# Side-chain choices in a minibinder for a Bacteroidota transcriptional repressor

The target is a transcriptional repressor from Bacteroidota, possibly a single domain of it: MDKKLHQYLSGFGVKPSLQRLAIMEYLMTHRTHPTADEIFNALSPSMPTLSKTTVYNTLKLFAEQGAVLSLDIDPKNTHFDGDITPHTHFYCKSCGAIHDLSMVEGDRLMQAVPDGLQVTEVQVYYKGLCRKCSRGVD

The starting design is an 87-residue minibinder: GKLTKKERLEARAARAFERAARYFKRMAKRELKAGNKAKAILYSDFFRIAFAASVFGNPDEKLVKKLAKDYPAFRKAFKEYLKAKNQ

Predicted complex (target, then binder):
């Protein structure tokens, strides 16, 4: 695992460190779309020198370099996704759950972008009520 | 050392996906420099698919099979992947 994660981060121009590797490993082994606070709470018992600031700055660096996705789908908190392959997300406005969905055809999405705009990322968000929460709407 | 046949085939598949990832990264750069924004993003997506597969060995089989129809780099990597899976 460590050698694979080292290769992964290096492939995005991120110098590996023990803390960076641990944060990346958490994202690769959990498909829960965690916030920075959730990652910190999960790692801090085993990493006493880890700070919330370090987790936040590391996730920002990872997203800037393309190693993770930063999801702005939840208006209250940024979520992160270790799966950088093309896919989309659904957000339940009632319970806050985030679901992975398959990708729409990306080449049609880019045809709408006029010249002079340099696109570096495309994310497709669906927002609504999940099955559980839609059954509770009266 | 004492790699099984399955582990050797998995390593071959990983190397083939790594080669595909390097190829698509170069293609994305070339298309961006040429001003072909849609192709640059497409090849960047292909880089991400191939690179994740090279490191973790768990590609989306339906997606990669579809891409293998049109892209020799994915076709070669997917063939190696299937050999390892069938062990």
């Amino acid at each position: 695992m460590d050698k694979k994660l080292h290769q992964y981060l290096s492939g995005f121009g991120v110098k590996p460190s023990l803390q960076r590797l641990a944060i990346m490993e958490y994202l690769m082994t959990h498909r829960t779309h965690p916030t920075a606070d959730e990652i910190f709470n999960a790692l801090s018992p085993s990493m006493p020198t880890l700070s919330k600031t370090t987790v936040y700055n590391t996730l920002k660096l990872f997203a800037e370099q393309g190693a993770v996705l930063s999801l702005d789908i939840d208006p209250k908190n940024t979520h992160f996704d270790g799966d950088i392959t093309p896919h989309t997300h659904f957000y339940c406005k009632s319970c806050g759950a985030i679901h992975d969905l398959s990708m729409v055809e990306g080449d049609r999405l880019m045809q709408a972008v006029p010249d002079g705009l340099q696109v570096t990322e495309v994310q497709v968000y669906y927002k609504g009520l999940c099955r559980k929460c839609s059954r509770g709407v009266d | 050392g004492k790699l099984t046949k399955k582990e050797r085939l998995e390593a071959r598949a990983a190397r083939a996906f790594e080669r595909a990832a390097r190829y698509f990264k170069r293609m994305a750069k070339r298309e961006l420099k040429a001003g072909n924004k849609a192709k640059a993003i497409l090849y960047s997506d292909f880089f991400r698919i191939a690179f994740a597969a090279s490191v973790f060995g768990n590609p989306d089989e339906k997606l990669v099979k579809k891409l293998a129809k049109d892209y020799p780099a994915f076709r070669k990597a997917f063939k190696e992947y299937l050999k390892a899976k069938n062990q």

The binder meets the target mainly through its second helix. Binder Lys37 and Ile41 rest against target loop residues Leu117 and Val119, while binder Asp45, Arg48 and Ile49 cover the target loop bearing Ile84 and Pro86. Binder Phe47, Phe51, Val55 and Phe56 face a helical target surface formed by Lys4, Leu5, Tyr8, Phe12 and Met28. From the binder's first helix, Lys25 hydrogen-bonds to the backbone of target Gly11.

All structures and outcomes here are computational predictions, not laboratory measurements. Each mutant is made from the best design so far.

## Mutant 1

Problem: The mutations p.Arg48Phe and p.Phe51Ile alter two second-helix residues. Binder Arg48 touches target Ile84, and binder Phe51 lies against target Tyr8 and Phe12. How does the pair fare?

Solution: Computed binding goes down sharply, and both mutations are dropped. The binder can no longer be placed reliably. Lost aromatic packing or lost charge could be responsible, but this mutant cannot separate them.

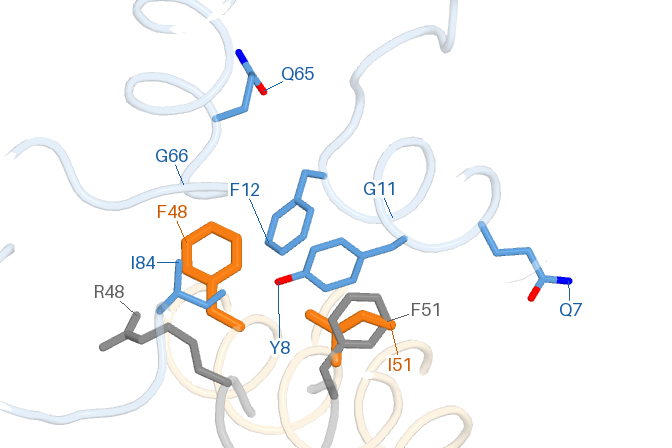
The mutations p.Arg48Phe and p.Phe51Ile, with old side chains gray, new ones orange, and target residues, including Tyr8, Phe12 and Ile84, blue. Here and below, any dashes link polar atoms that lie close in one sampled model; only those that persist from model to model count as bonds in the text.

## Mutant 2

Problem: Binder Ile41, early in the second helix, touches target Val119. What follows when p.Ile41Val shortens it by one carbon?

Solution: The mutation is predicted to improve binding and is carried forward. Val41 touches both Met110 and Val119 of the target, and binder Lys37 also reaches Met110. The smaller hydrophobic side chain may let the helix settle more snugly.

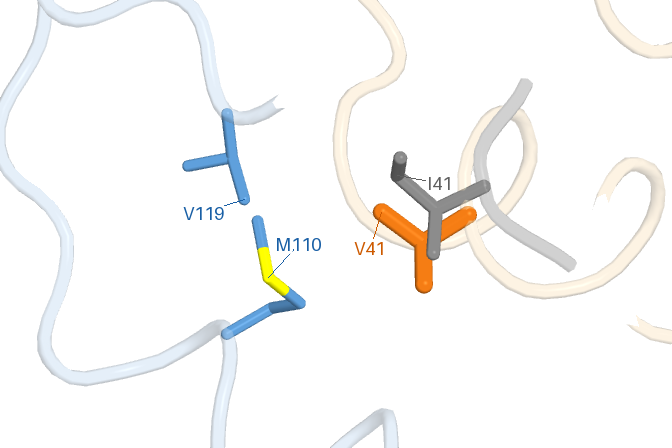
The mutation p.Ile41Val beside target Met110 and Val119.

## Mutant 3

Problem: With p.Phe51Leu, an aliphatic side chain replaces the binder ring that meets target Tyr8 and Phe12. How does binding respond?

Solution: The mutant is far inferior by the score, so Phe51 stays. No dependable bound arrangement emerges. Leucine is hydrophobic too, which suggests that the ring's reach or flat shape matters beside these aromatic residues.

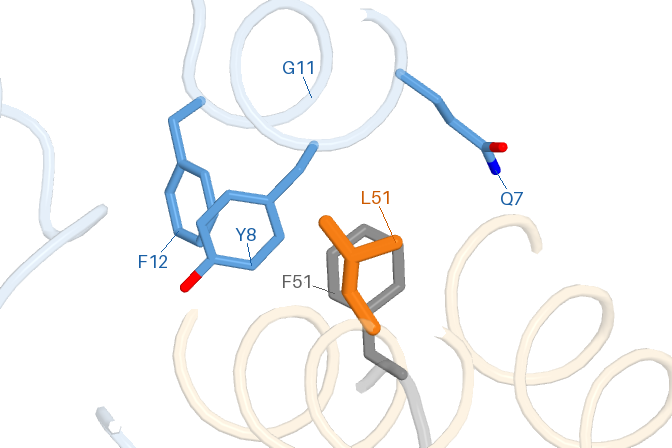
The mutation p.Phe51Leu near target Gln7, Tyr8, Gly11 and Phe12.

## Mutant 4

Problem: Binder Tyr71 sits in a loop and makes no consistent contact with the target. What does p.Tyr71His do?

Solution: Computed binding is essentially unchanged, and Tyr71 is retained. Histidine makes no lasting contact either, probably because the position lies away from the interface.

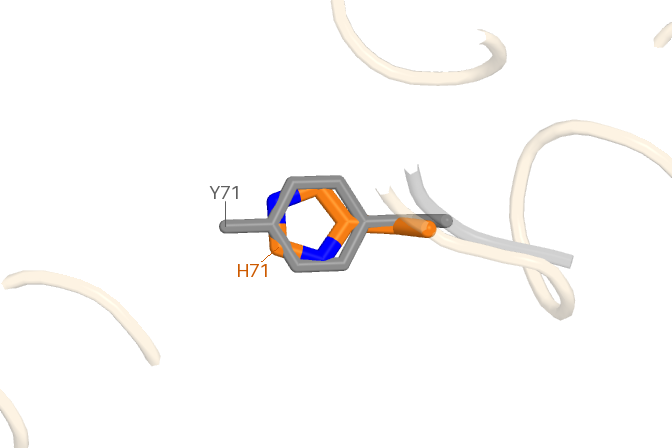
The mutation p.Tyr71His, with no target residue near enough to draw.

## Mutant 5

Problem: Binder Val41 lies against target Met110 and Val119. What happens when p.Val41Ser makes it smaller and polar?

Solution: The change is computed to be unfavorable, and Val41 remains. Serine keeps target Met110 but loses Val119. Binder Lys37 also loses target Met110, although binder Val55 picks up target Tyr8. This patch seems to suit a compact side chain that still offers enough nonpolar surface.

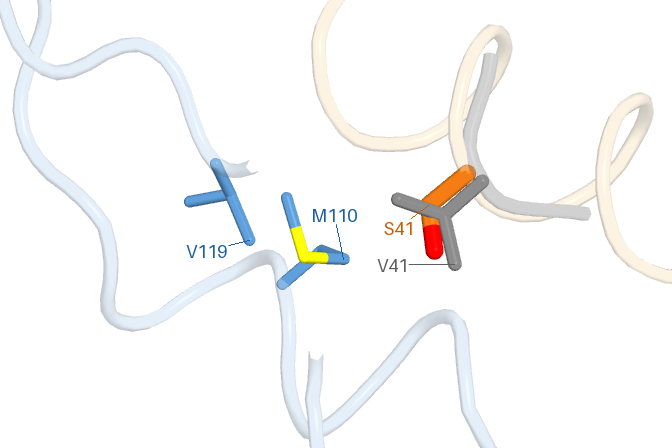
The mutation p.Val41Ser beside target Met110 and Val119.

## Mutant 6

Problem: Binder Arg48 touches target Ile84 from the middle of the second helix. What is the effect of p.Arg48Pro?

Solution: It is predicted to impair binding and is set aside. Proline touches target Ile84 and Thr85, but binder Lys37 and Ala38 both lose target Met110. Proline lacks the backbone hydrogen that a helix uses for bonding, so a distortion may displace those earlier turns.

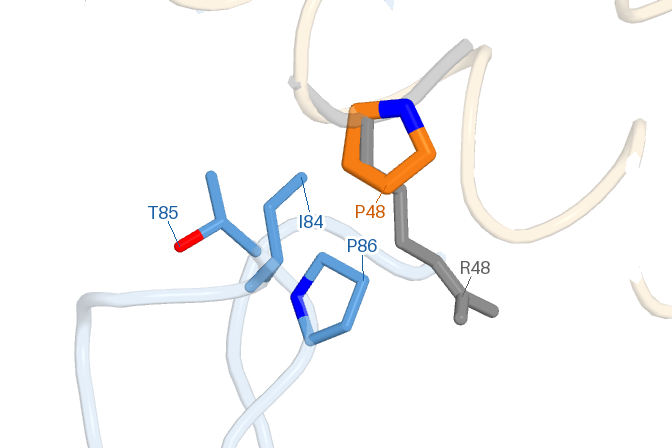
The mutation p.Arg48Pro by target Ile84, Thr85 and Pro86.

## Mutant 7

Problem: The mutation p.Arg48Gln puts a shorter, neutral side chain where the binder's arginine meets target Ile84. How does it compare?

Solution: Computed binding falls steeply, so Arg48 stays. The binder's placement becomes uncertain. Arginine's length or charge may matter, but the contacts do not explain why helix-compatible glutamine costs more than proline.

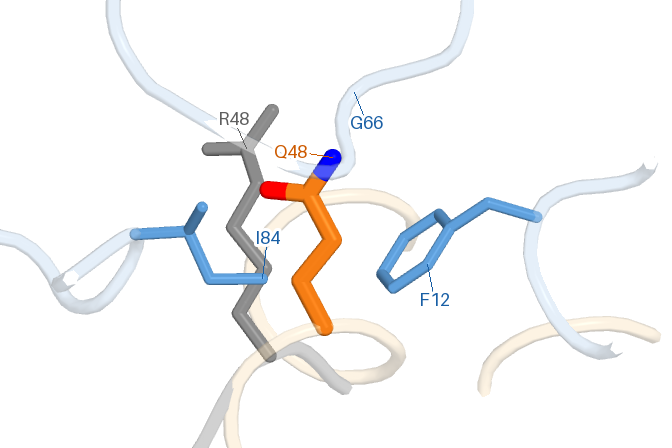
The mutation p.Arg48Gln with target Phe12, Gly66 and Ile84.

## Mutant 8

Problem: Binder Asp45 rests on Pro86 in a target loop. What comes of p.Asp45Glu, which keeps the charge and adds a methylene group?

Solution: The mutant is inferior by the score and is not kept. Glutamate still touches target Pro86, while binder Lys37 loses target Met110. The extra length may shift how the helix sits.

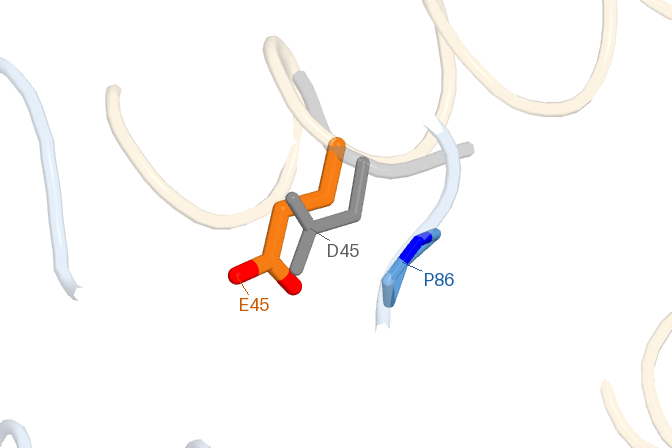
The mutation p.Asp45Glu next to target Pro86.

## Mutant 9

Problem: Here p.Phe51Ile appears alone, replacing the binder ring beside target Tyr8 and Phe12. What is the result with binder Arg48 intact?

Solution: The mutation is computed to be strongly unfavorable and is discarded. As with leucine, the complex cannot be modelled with confidence, suggesting that branched aliphatic groups fit this surface poorly. This mutation could account for the loss in mutant 1, leaving the effect of p.Arg48Phe unknown.

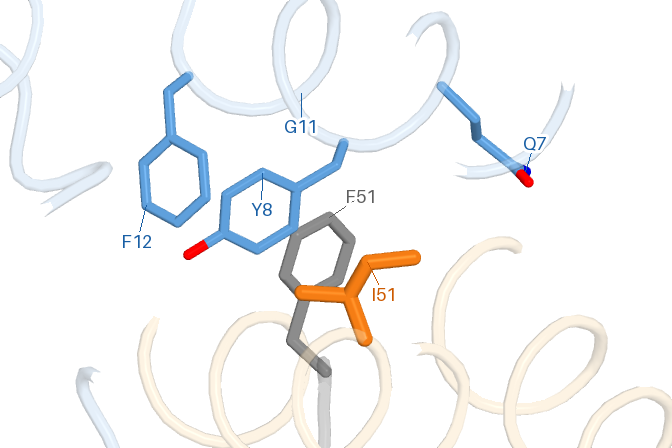
The mutation p.Phe51Ile near target Gln7, Tyr8, Gly11 and Phe12.

## Mutant 10

Problem: Binder Lys37, near the start of the second helix, now touches target Met110 and Val113 and forms a salt bridge with target Asp115. What does p.Lys37Asn bring?

Solution: Computed binding goes up greatly, making this the best design so far. Asn37 touches target Met110 and Val119 and hydrogen-bonds to the backbone of target Leu117 and Val119. Binder Val41 gains target Val122, and binder Val55 gains target Tyr8. The short amide, able to donate and accept hydrogen bonds, probably anchors the loop more precisely than a flexible lysine does.

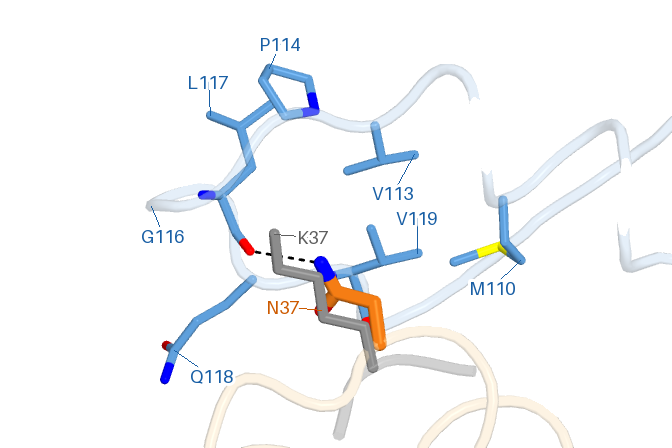
The mutation p.Lys37Asn among target residues including Met110, Val113, Leu117 and Val119.

## Mutant 11

Problem: The mutation p.Asp45Val swaps the binder's carboxylate beside target Pro86 for a nonpolar group. Which way does computed binding move?

Solution: It goes far down, and Asp45 is retained. Valine still touches target Pro86, and binder Arg48 gains a hydrogen bond to the backbone of target Ile84, so the contacts do not explain the loss. Together with the glutamate result, it hints that both short length and polarity matter.

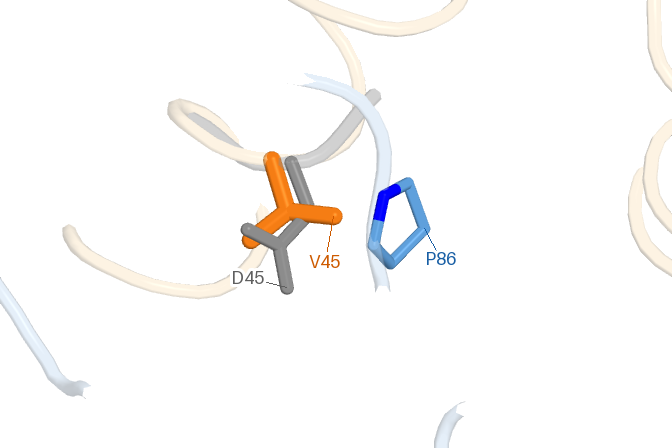
The mutation p.Asp45Val next to target Pro86.

## Mutant 12

Problem: Binder Phe47 touches target Phe12, and binder Val55 touches target Lys4, Gln7 and Tyr8. How do p.Phe47Asn and p.Val55Asp fare together?

Solution: They are predicted to impair binding severely, and neither is kept. The binder finds no convincing position. Polar groups are probably costly to bury against this target helix, though neither mutation can be singled out.

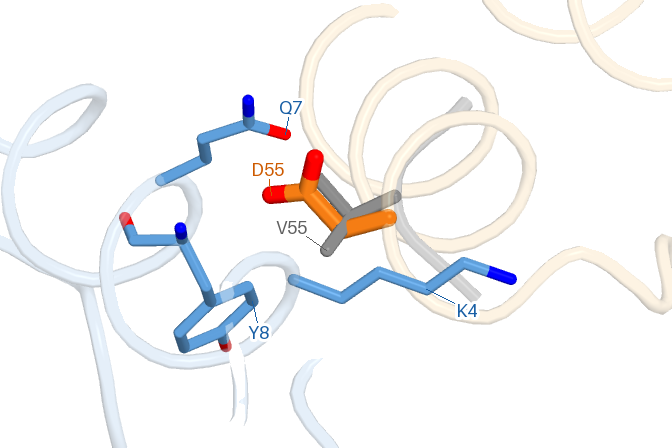
The mutation p.Val55Asp facing target Lys4, Gln7 and Tyr8.

## Mutant 13

Problem: Binder Ala38, early in the second helix, touches target Met110. What does the long, positive side chain of p.Ala38Lys change?

Solution: The mutant is about level by the score, so it is not adopted. Lys38 keeps target Met110 and adds a salt bridge to target Asp107. The cost of ordering and partly desolvating lysine may offset that attraction.

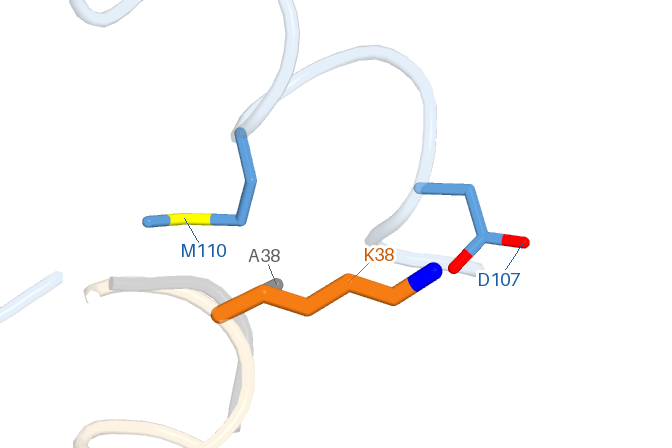
The mutation p.Ala38Lys beside target Asp107 and Met110.

## Mutant 14

Problem: Binder Phe51 now contacts target Tyr8, Gly11 and Phe12. How does the unbranched side chain of p.Phe51Met perform?

Solution: Computed binding goes down, and Phe51 stays. Methionine reaches the same target residues. Its flexibility may preserve a fit that leucine and isoleucine cannot, while still falling short of a broad aromatic face.

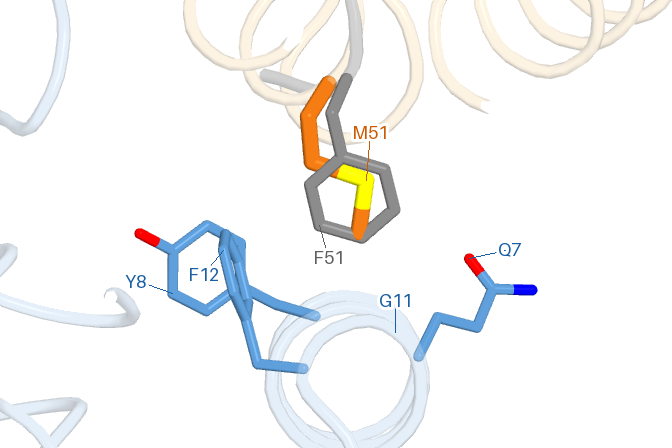
The mutation p.Phe51Met near target Gln7, Tyr8, Gly11 and Phe12.

## Mutant 15

Problem: Binder Asn37 touches target Met110 and Val119 and hydrogen-bonds to the target backbone at Leu117 and Val119. What follows from p.Asn37Leu, similar in size but nonpolar?

Solution: The swap is computed to be unfavorable, so Asn37 remains. Leucine keeps the packing but cannot make those hydrogen bonds. Binder Val41 trades target Val119 and Val122 for Arg108, which also forms a salt bridge with binder Asp45. The amide's bonds appear to hold the helix in register.

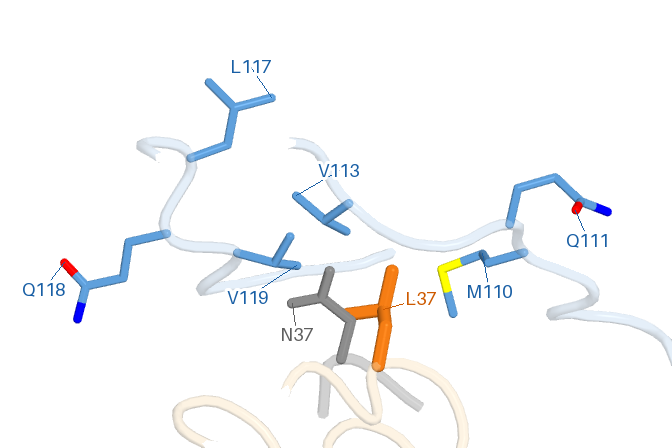
The mutation p.Asn37Leu among target residues including Met110, Leu117 and Val119.

## Mutant 16

Problem: Binder Ala38 touches target Met110, while binder Ala52, further along the helix, only grazes target Thr85. What happens with p.Ala38Lys and p.Ala52Val together?

Solution: The pair is predicted to improve binding, and both are carried forward. Lys38 keeps target Met110 and forms a salt bridge with target Asp107. Val52 rests against target Ile84 and Thr85, and binder Arg48 gains a hydrogen bond to the backbone of Ile84. Since p.Ala38Lys alone made little difference, valine's fuller packing probably supplies the gain, though the two may cooperate.

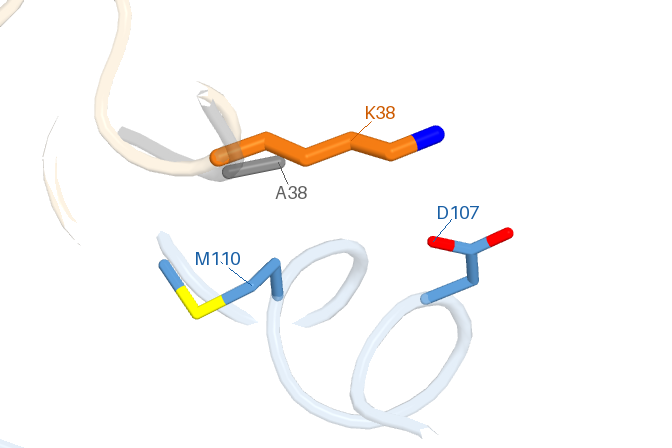
The mutation p.Ala38Lys with target Asp107 and Met110.

## Mutant 17

Problem: Binder Asn37 hydrogen-bonds to the backbone of target Leu117 and Val119, and binder Val55 touches target Lys4, Gln7 and Tyr8. What do p.Asn37Ile and p.Val55Trp do together?

Solution: This mutant is far inferior by the score, and both mutations are dropped. No trustworthy placement results. Isoleucine cannot make the amide's hydrogen bonds, and tryptophan may crowd the target helix, but their separate effects are unknown.

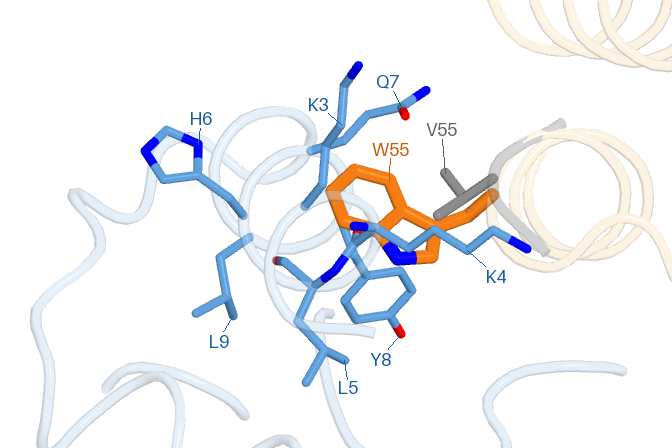
The mutation p.Val55Trp, laid onto the earlier design's pose, with target residues Lys3 through Leu9.

## The best design overall

Mutant 16 is the best of the series and is far superior to the start by the score. It carries p.Lys37Asn, p.Ala38Lys, p.Ile41Val and p.Ala52Val, and its interface is predicted with confidence.

Its sequence is: GKLTKKERLEARAARAFERAARYFKRMAKRELKAGNNKKAVLYSDFFRIAFVASVFGNPDEKLVKKLAKDYPAFRKAFKEYLKAKNQ

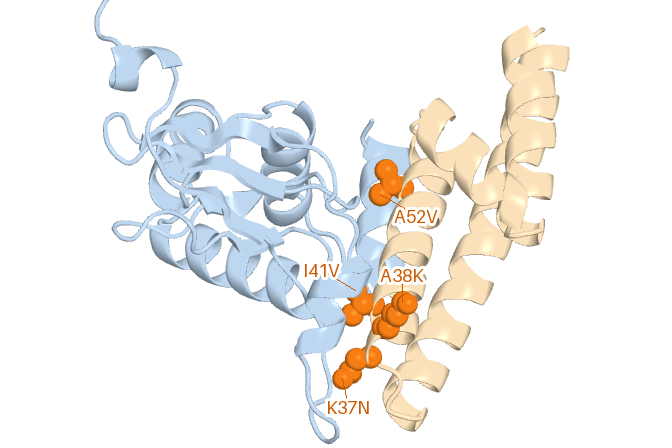
The whole final complex, with the target pale blue, the binder pale orange, and side chains that differ from the start as orange spheres.

## What this target wants from a binder

The predictions favor a helix spanning three target patches. Around target Met110, Leu117 and Val119, they favor asparagine at binder position 37 to bond with the loop backbone, and a compact hydrophobic valine at 41. Lysine at binder position 38 can pair with target Asp107 but adds little alone.

Along the target loop from Ile84 to Pro86, the preferred binder residues are Asp45, Arg48 and probably Val52. Against target Tyr8 and Phe12, the aromatic binder Phe51 outperforms every replacement tried, flanked by hydrophobic Phe47 and Val55. Binder Leu32, Ile49, Phe56 and Lys66 also contact the target in the final model, but their importance is untested.

The predictions disfavor aliphatic replacements at binder position 51, especially branched ones, as well as proline or glutamine at 48, glutamate or valine at 45, serine at 41, leucine at 37, and polar residues at 47 and 55 together. They reward a side chain whose shape and polarity match its patch more consistently than one that simply adds a contact.